# Editing an antibody against a lipoyl-binding domain

The target is a bacterial lipoyl-binding domain-containing protein: MKVVDLTIPDIGDADSIELIQWNFKEGETFAEGDEICDLVTDKATFSLEAPSAGVIQKILIPAKSKVEIGQKAAILEIQEDA

The starting binder is an antibody Fv: VH: EVKLVESGGGLVKPGGSLKLSCAASGFTVSRYFMSWVRQTPEKRLEWVATIVSSEGKTYSLDSVKGRFTFFRDNARNTLYLQMSSLRSEDTAMYFCSRMGRQLELDYWGQGTLVTVSS VL: DVLMTQTPLSLPVGLGDQASISCRSSQSLVRSNGINRLEWYLQKPGQSPKLLIYKASDRFSGVPDRFSGSGSGTDFTLKISRVEAEDLGVYYCFQSYQTPYTFGGGTKLEIK

The predicted pose of the binder on its target:
Amino acid sequence: MKVVDLTIPDIGDADSIELIQWNFKEGETFAEGDEICDLVTDKATFSLEAPSAGVIQKILIPAKSKVEIGQKAAILEIQEDA
Amino acid sequence: EVKLVESGGGLVKPGGSLKLSCAASGFTVSRYFMSWVRQTPEKRLEWVATIVSSEGKTYSLDSVKGRFTFFRDNARNTLYLQMSSLRSEDTAMYFCSRMGRQLELDYWGQGTLVTVSS
Amino acid sequence: DVLMTQTPLSLPVGLGDQASISCRSSQSLVRSNGINRLEWYLQKPGQSPKLLIYKASDRFSGVPDRFSGSGSGTDFTLKISRVEAEDLGVYYCFQSYQTPYTFGGGTKLEIK
């Protein structure tokens, strides 16, 4: 297991980004590819996917918040490769 | 090859204690979610707990909280289940298993039998 | 808690017959990305359980293609297209959607 930051990616030509909801709670387990939270921009809606099986250690940004590229949204603990 | 070997089962009276071990080889236990699953005499399977962090954070059945403690020894690549305040309904074959990236129980040990009886 | 209900409890079949086992969950097991957190395990006599199917329909490594899983949401089916003697044992469905994770009650596959 390793601790990683879930960060807001560079999503191109968006004027603004909002984190609209969390699909998992702190301490809730997820599998690889699960959609951890949903983002919306003036251009599109998309989700941040889990990089592996893991758990949310801490949510740093509440739902319905404006966010910026590179901002840390959560702290995750995830399975490592061998 | 991935291999899991449980040990430490036995006969114990109600209210007693027992410590189970799960020795792993072929992978590093600290890199994976690891689970305990038990099988009752009626052949019902029951998930007991999953250890989800290197610091030992664990999700478990409510019925075992406060009675069962789950931890790992990374140096020995081994899981432990310390059981206390045992009840007759804890009688089961206890398996450890590894969870893969899709939370599937991909490898299981052979199990160790715990019998709680007067 | 997610209740998992398997039917039938016992399934006698002839060798070479098709077998079909049903699993129903008390709530949906599908994630927003369309993935179902539903697995099938086989426990052969005297052995530990072994993974057959995960994500409702994906066969685990080494599992013969006569095993197929289907379904989504709350209703899932495991099919064995041509039963062989090595397929005998108890089949369990399992949800890894949310803790506490739960198994179905089992379906015993036996030769009539």

Binder residues carry H: (heavy chain) or L: (light chain), and target residues have no prefix. Numbering is sequential along each chain, not an antibody scheme.

The site covers target strands and loops around M1, F24 to E35, P51 to V55, and E77 to A82. It mixes acidic side chains with nonpolar ones such as F24, F30 and A31. Every structure and binding outcome here is computed, and none is measured. Each variant is compared with the baseline, the best design so far.

## 1. H:R31K and L:I35T

Q: H:R31 rests on E80 and hydrogen-bonds to the backbones of E80 and D81. L:I35 has no steady contact. Is predicted binding diminished by H:R31K with L:I35T?

A: No, it is enhanced, and both edits enter the baseline. Lysine keeps the E80 contacts but loses the D81 bond, while threonine grazes D34. H:Y59 gains a bond to the E28 backbone, and L:R37 loses its D34 salt bridge. Neither edit can be credited alone.

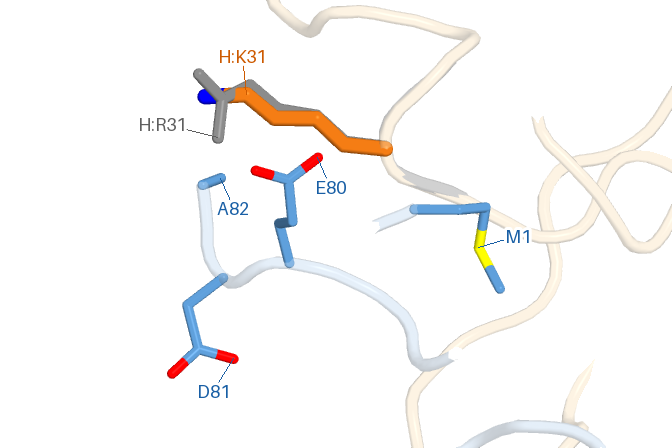
H:R31K near E80 and D81, with the old side chain gray, the new one orange and target residues blue. Each close-up shows one of several predicted models, with close polar atoms joined by dashes; the description keeps to bonds found in a majority of the models.

## 2. L:R31K

Q: L:R31 lies against F24 and forms a salt bridge with D34. Is L:R31K likely to hurt the interaction?

A: Yes, it likely hurts, so arginine stays. Lysine only brushes both partners, and H:L103 loses F30, although L:R37 regains its D34 bridge. Positive charge alone seems insufficient: arginine's flat guanidinium group may serve the ring and the carboxylate at once.

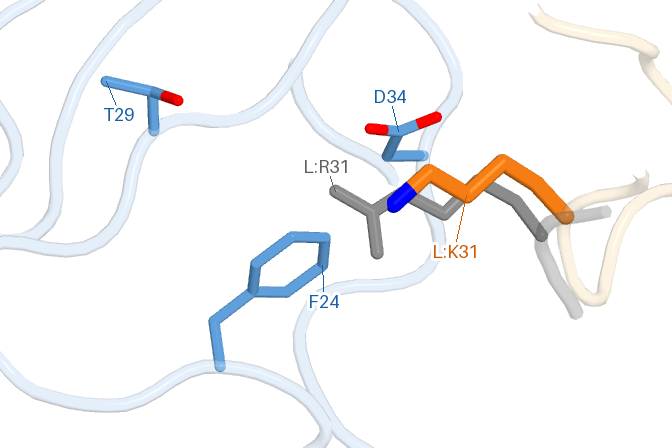
L:R31K beside target F24 and D34.

## 3. H:F33Y and L:N33S

Q: H:F33 sits against M1, T29 and G54. L:N33 hydrogen-bonds to the G33 backbone and touches E35. For predicted binding, is H:F33Y with L:N33S an upgrade or a downgrade?

A: A large downgrade, and neither edit is kept. The binder cannot be placed confidently, so there are no contacts to interpret. Tyrosine's added hydroxyl might crowd a snug site, but the two effects cannot be separated.

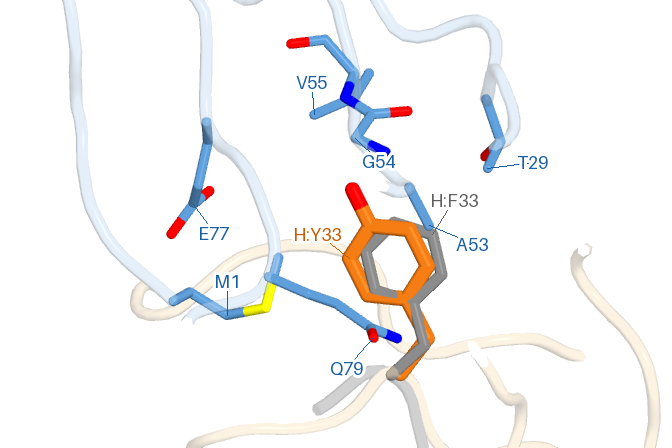
H:F33Y among target M1, T29 and G54.

## 4. H:S30D and H:L103M

Q: H:S30 shares a backbone hydrogen bond with M1, and H:L103 rests on F30 and A31. Is predicted binding better after H:S30D with H:L103M, or not?

A: It is worse, and the baseline stands. Aspartate keeps the M1 bond, while methionine holds A31 but loses F30. Branched leucine may fit this nonpolar patch better, though aspartate could also contribute to the decline.

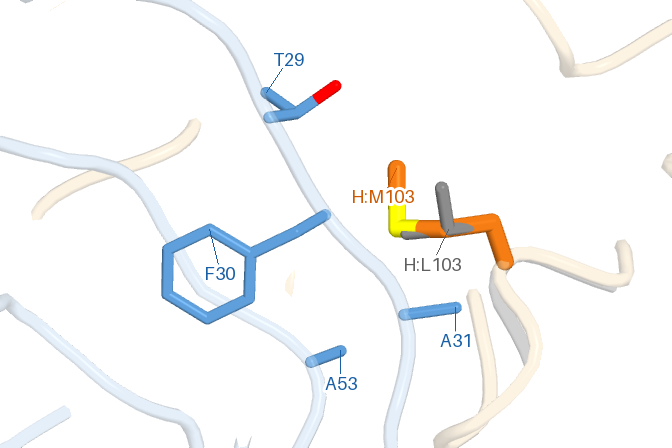
H:L103M near target F30 and A31.

## 5. H:Y59H

Q: H:Y59 hydrogen-bonds to the G27 and E28 backbones and lies against G27 and T29. Is modelled binding diminished in the H:Y59H variant?

A: No, it is enhanced, and the edit is carried forward. Histidine retains the G27 bond while shedding the other contacts. A smaller polar ring may sit more comfortably by this strand, but the contacts alone do not explain the gain.

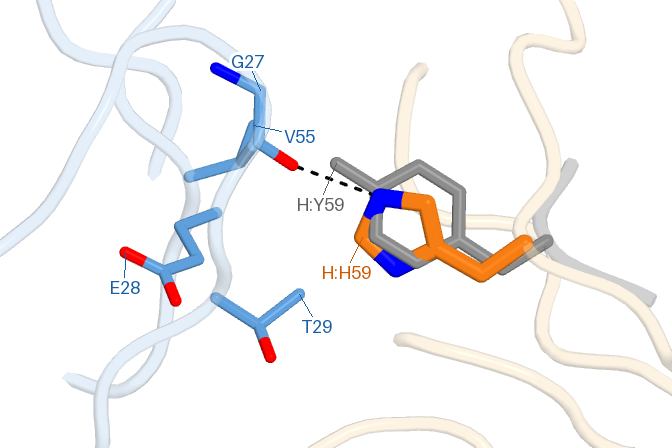
H:Y59H beside target G27, E28 and T29.

## 6. H:Q102S

Q: H:Q102 hydrogen-bonds to the E32 backbone. Could you say whether H:Q102S is likely to hurt the interaction?

A: Yes, it likely does, so glutamine stays. Serine loses the bond and only skims A31, while L:R37 bridges to D34. Serine is probably too short to reach the backbone as glutamine does.

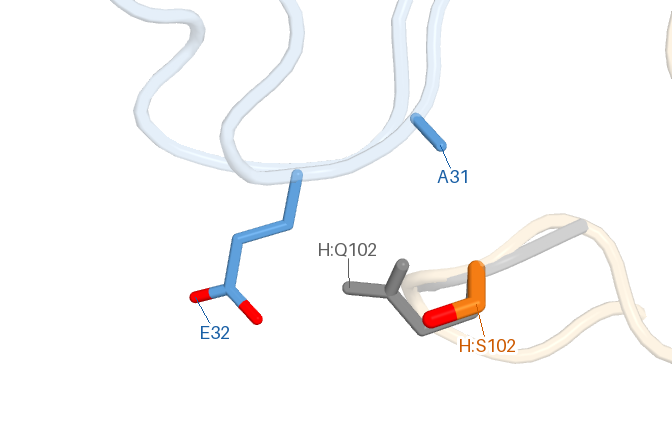
H:Q102S near target A31 and E32.

## 7. L:S32N

Q: L:S32 hydrogen-bonds to E35. For predicted binding, is L:S32N an upgrade or a downgrade?

A: Neither; it is a sideways move and is not kept. Asparagine loses the bond and lightly touches N23 and E35. Elsewhere, H:R101 meets A82 and L:R37 bridges to D34, which may offset the loss.

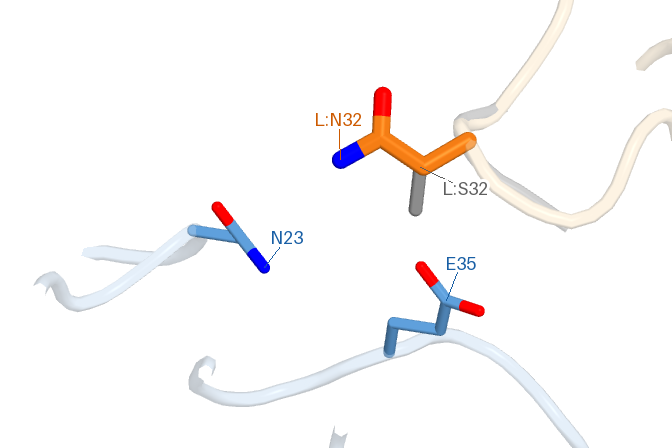
L:S32N beside target N23 and E35.

## 8. L:N33H

Q: L:N33 bonds to the G33 backbone and leans on E35. Is computed binding better after L:N33H, or not?

A: It is worse, so asparagine remains. Histidine leaves both partners to touch and hydrogen-bond with E49. L:R37 gains its D34 bridge, but H:L103 loses F30. The bulkier ring may not fit the space beside G33.

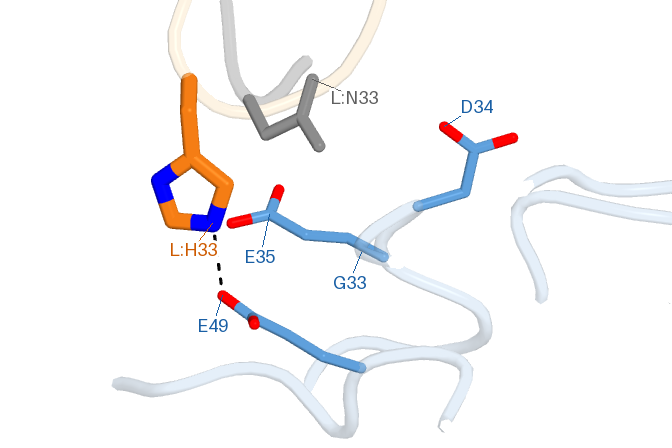
L:N33H with target G33, E35 and E49.

## 9. H:Y32I

Q: H:Y32 lies against Q79 and D81 and hydrogen-bonds to D81. Is predicted binding diminished in the H:Y32I variant?

A: No, it is enhanced, and isoleucine joins the baseline. It gives up D81 and nestles against Q79 and A82. H:F27 and H:K31 now also reach A82, and H:F33 reaches Q79. A compact hydrophobic side chain seems to let the target's tail settle against the whole loop.

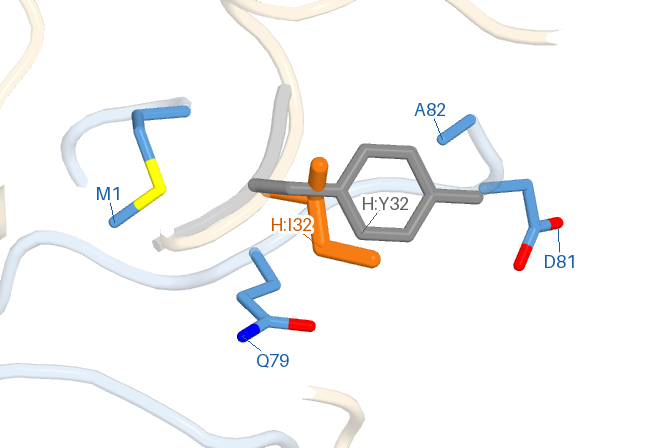
H:Y32I near target Q79, D81 and A82.

## 10. H:G26S

Q: H:G26 makes no lasting contact with the target. Would you expect H:G26S to hurt the interaction?

A: No, the interaction probably stays about the same, and the baseline is retained. Serine makes no lasting contact either, presumably because this position lies outside the interface.

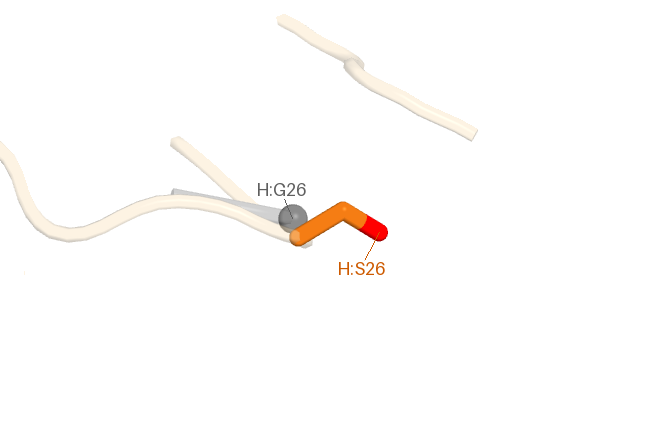
H:G26S, with no target residue close enough to draw.

## 11. H:S30D and H:R101K

Q: H:S30 bonds backbone to backbone with M1. H:R101 does likewise with E32, rests against it, and forms salt bridges with E32 and D81. Is H:S30D with H:R101K a predicted upgrade or downgrade?

A: Neither; the move is sideways and is not adopted. Both backbone bonds survive, and lysine still touches E32 and bridges to D81. The E32 salt bridge goes, as does a hydrogen bond from H:S54 to E77. Lysine appears to cover much of arginine's role, at least in this pairing.

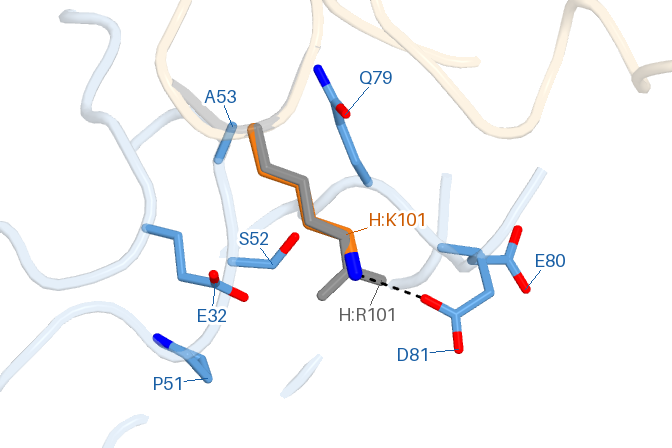
H:R101K near target E32 and D81.

## 12. H:S30Q and L:R31Y

Q: H:S30 has its backbone bond to M1, while L:R31 touches F24 and pairs with D34. Is predicted binding better after H:S30Q with L:R31Y, or not?

A: It is worse, and both edits are dropped. Glutamine keeps the M1 bond. Tyrosine lies against F24 and D34 but cannot form a salt bridge. L:R37 picks up A31 and a D34 bridge, while H:L103 loses F30. Losing arginine is a plausible cause, consistent with L:R31K, though it is not isolated here.

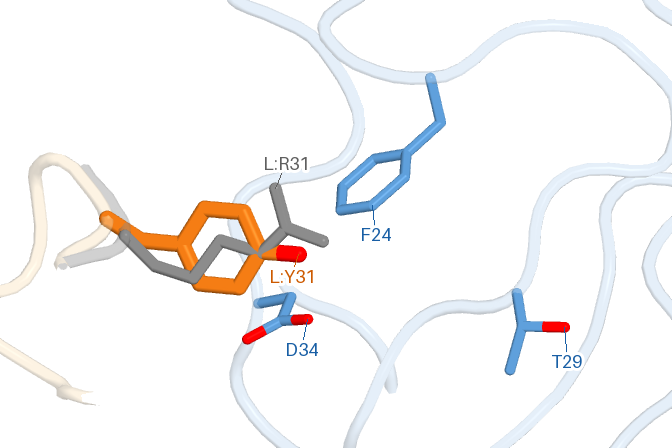
L:R31Y beside target F24 and D34.

## 13. H:M99Y

Q: H:M99 hydrogen-bonds to Q79 through its own backbone. Is modelled binding diminished in the H:M99Y variant?

A: Yes, diminished, so methionine stays. Tyrosine barely reaches Q79, which instead bonds to the H:F33 backbone, and H:F27 and H:K31 lose A82. The bulky ring probably displaces the target's tail, suggesting that even a backbone contact can depend on the side chain.

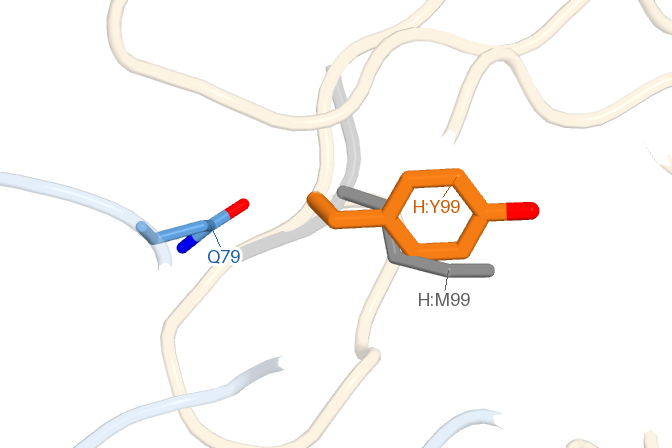
H:M99Y beside target Q79.

## 14. H:K31D and L:Y101R

Q: H:K31 shares a backbone bond with E80 and touches E80 and A82. L:Y101 grazes T29. Is H:K31D with L:Y101R likely to hurt the interaction?

A: Yes, it likely hurts a great deal, and neither edit is kept. Aspartate has backbone bonds to M1 and E80 but puts its negative charge beside that of E80. Arginine hydrogen-bonds to T29. H:F27 and H:I32 lose A82, and H:F33 loses A53. Charge repulsion is a reasonable suspect, although the arginine may share the blame.

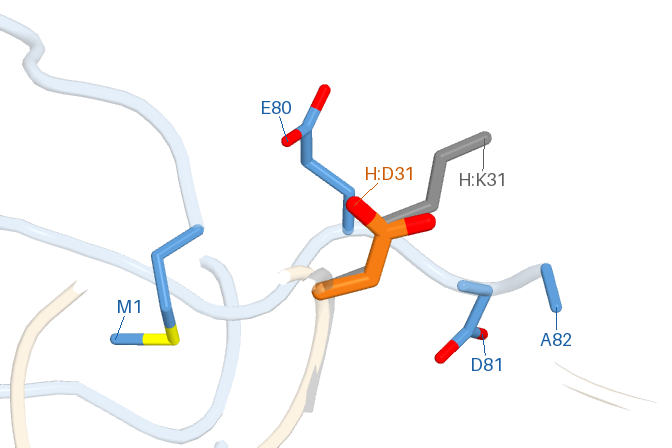
H:K31D near target M1, E80 and A82.

## 15. L:N33T

Q: L:N33 contacts E35 and bonds to the G33 backbone. For predicted binding, is L:N33T an upgrade or a downgrade?

A: Neither; it is a sideways move, and asparagine stays. Threonine keeps E35 without the G33 bond, and L:R37 bridges to D34. Set beside the histidine result, this suggests that modest size and contact with E35 matter more than that bond.

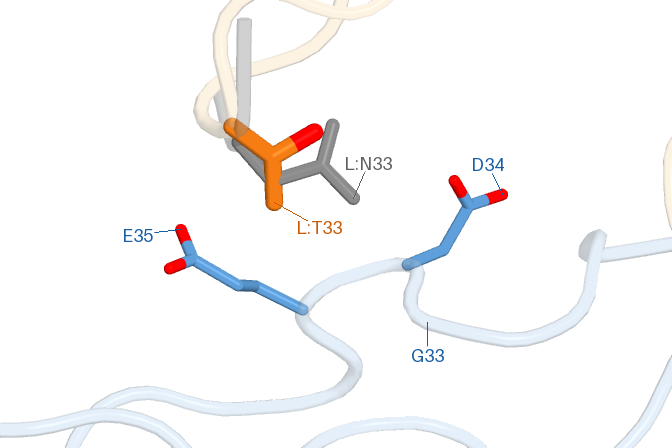
L:N33T with target G33, D34 and E35.

## 16. H:I32G

Q: H:I32 rests against Q79 and A82. Is computed binding better after H:I32G, or not?

A: It is worse, so isoleucine remains. Glycine only brushes M1 and Q79, and H:F27 and H:K31 lose A82. Smaller is evidently not always better: the position seems to need enough nonpolar bulk to support the tail, though less than tyrosine brings.

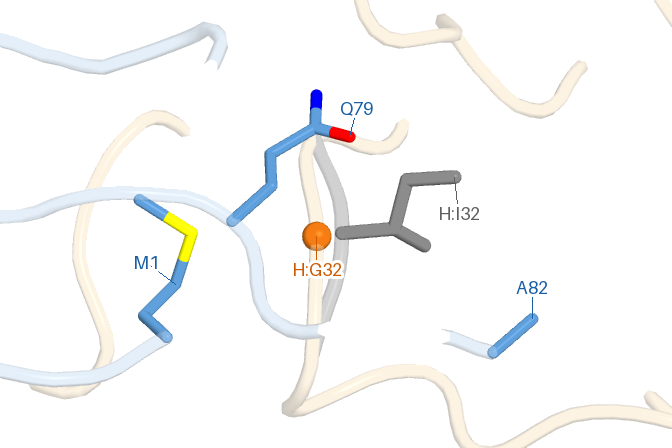
H:I32G near target M1, Q79 and A82.

## 17. L:R31W

Q: L:R31 lies on F24 and bridges to D34. Is predicted binding diminished in the L:R31W variant?

A: Yes, greatly, and arginine stays. Tryptophan spreads over N23, F24, D34 and E35 and hydrogen-bonds to D34. H:H59 gains contact with T29 and L:N33 bonds to E35 and E49, but H:Q102 loses its bond to the E32 backbone. The added contacts apparently cannot repay the lost salt bridge and the disturbance nearby.

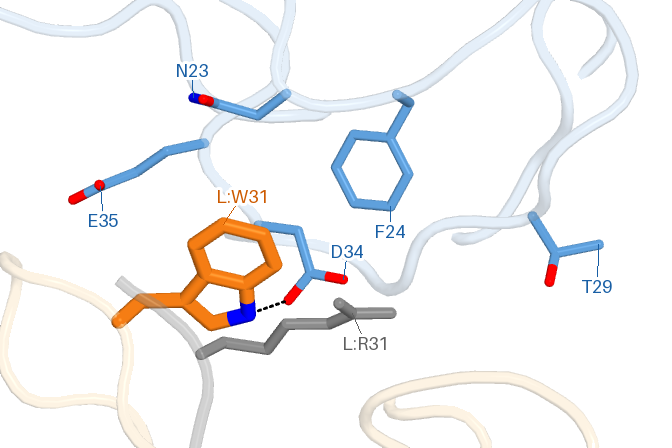
L:R31W among target N23, F24, D34 and E35.

## The resulting design and what the target wants

The best design carries H:R31K, H:Y32I, H:Y59H and L:I35T: VH: EVKLVESGGGLVKPGGSLKLSCAASGFTVSKIFMSWVRQTPEKRLEWVATIVSSEGKTHSLDSVKGRFTFFRDNARNTLYLQMSSLRSEDTAMYFCSRMGRQLELDYWGQGTLVTVSS VL: DVLMTQTPLSLPVGLGDQASISCRSSQSLVRSNGTNRLEWYLQKPGQSPKLLIYKASDRFSGVPDRFSGSGSGTDFTLKISRVEAEDLGVYYCFQSYQTPYTFGGGTKLEIK

It is predicted to bind far better than the starting design, and its interface is modelled with confidence.

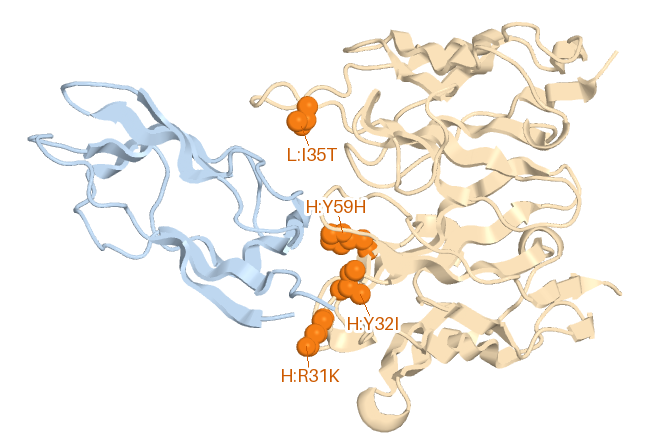
The whole final complex, with the target pale blue, the binder pale orange and side chains that differ from the start as orange spheres.

The predictions favor positive side chains facing this acidic site. The clearest preference is for L:R31, which serves both F24 and D34. H:R101 pairs with E32 and D81, with lysine tolerated in one paired variant, and H:K31 lies against E80.

They also favor nonpolar side chains of the right size: H:I32 against Q79 and A82, H:F33 among M1, T29, A53, G54 and Q79, and H:L103 across T29 to A31. Methionine is preferred to tyrosine at H:M99, whose backbone holds Q79.

Among polar contacts, the predictions favor compact H:H59, which bonds to G27 and T29 in the final model, and H:Q102, long enough to reach the E32 backbone. Small polar residues suit L:S32 and L:N33 beside E35. H:S54 bonds to E77, but its alternatives are untested.

The models argue against replacing L:R31, putting rings at H:M99 or L:N33, or trimming H:I32 to glycine or H:Q102 to serine. Paired edits also cast suspicion on an acid beside E80 and on tyrosine at H:F33. Overall, they favor matched charge and shape over simply adding contacts.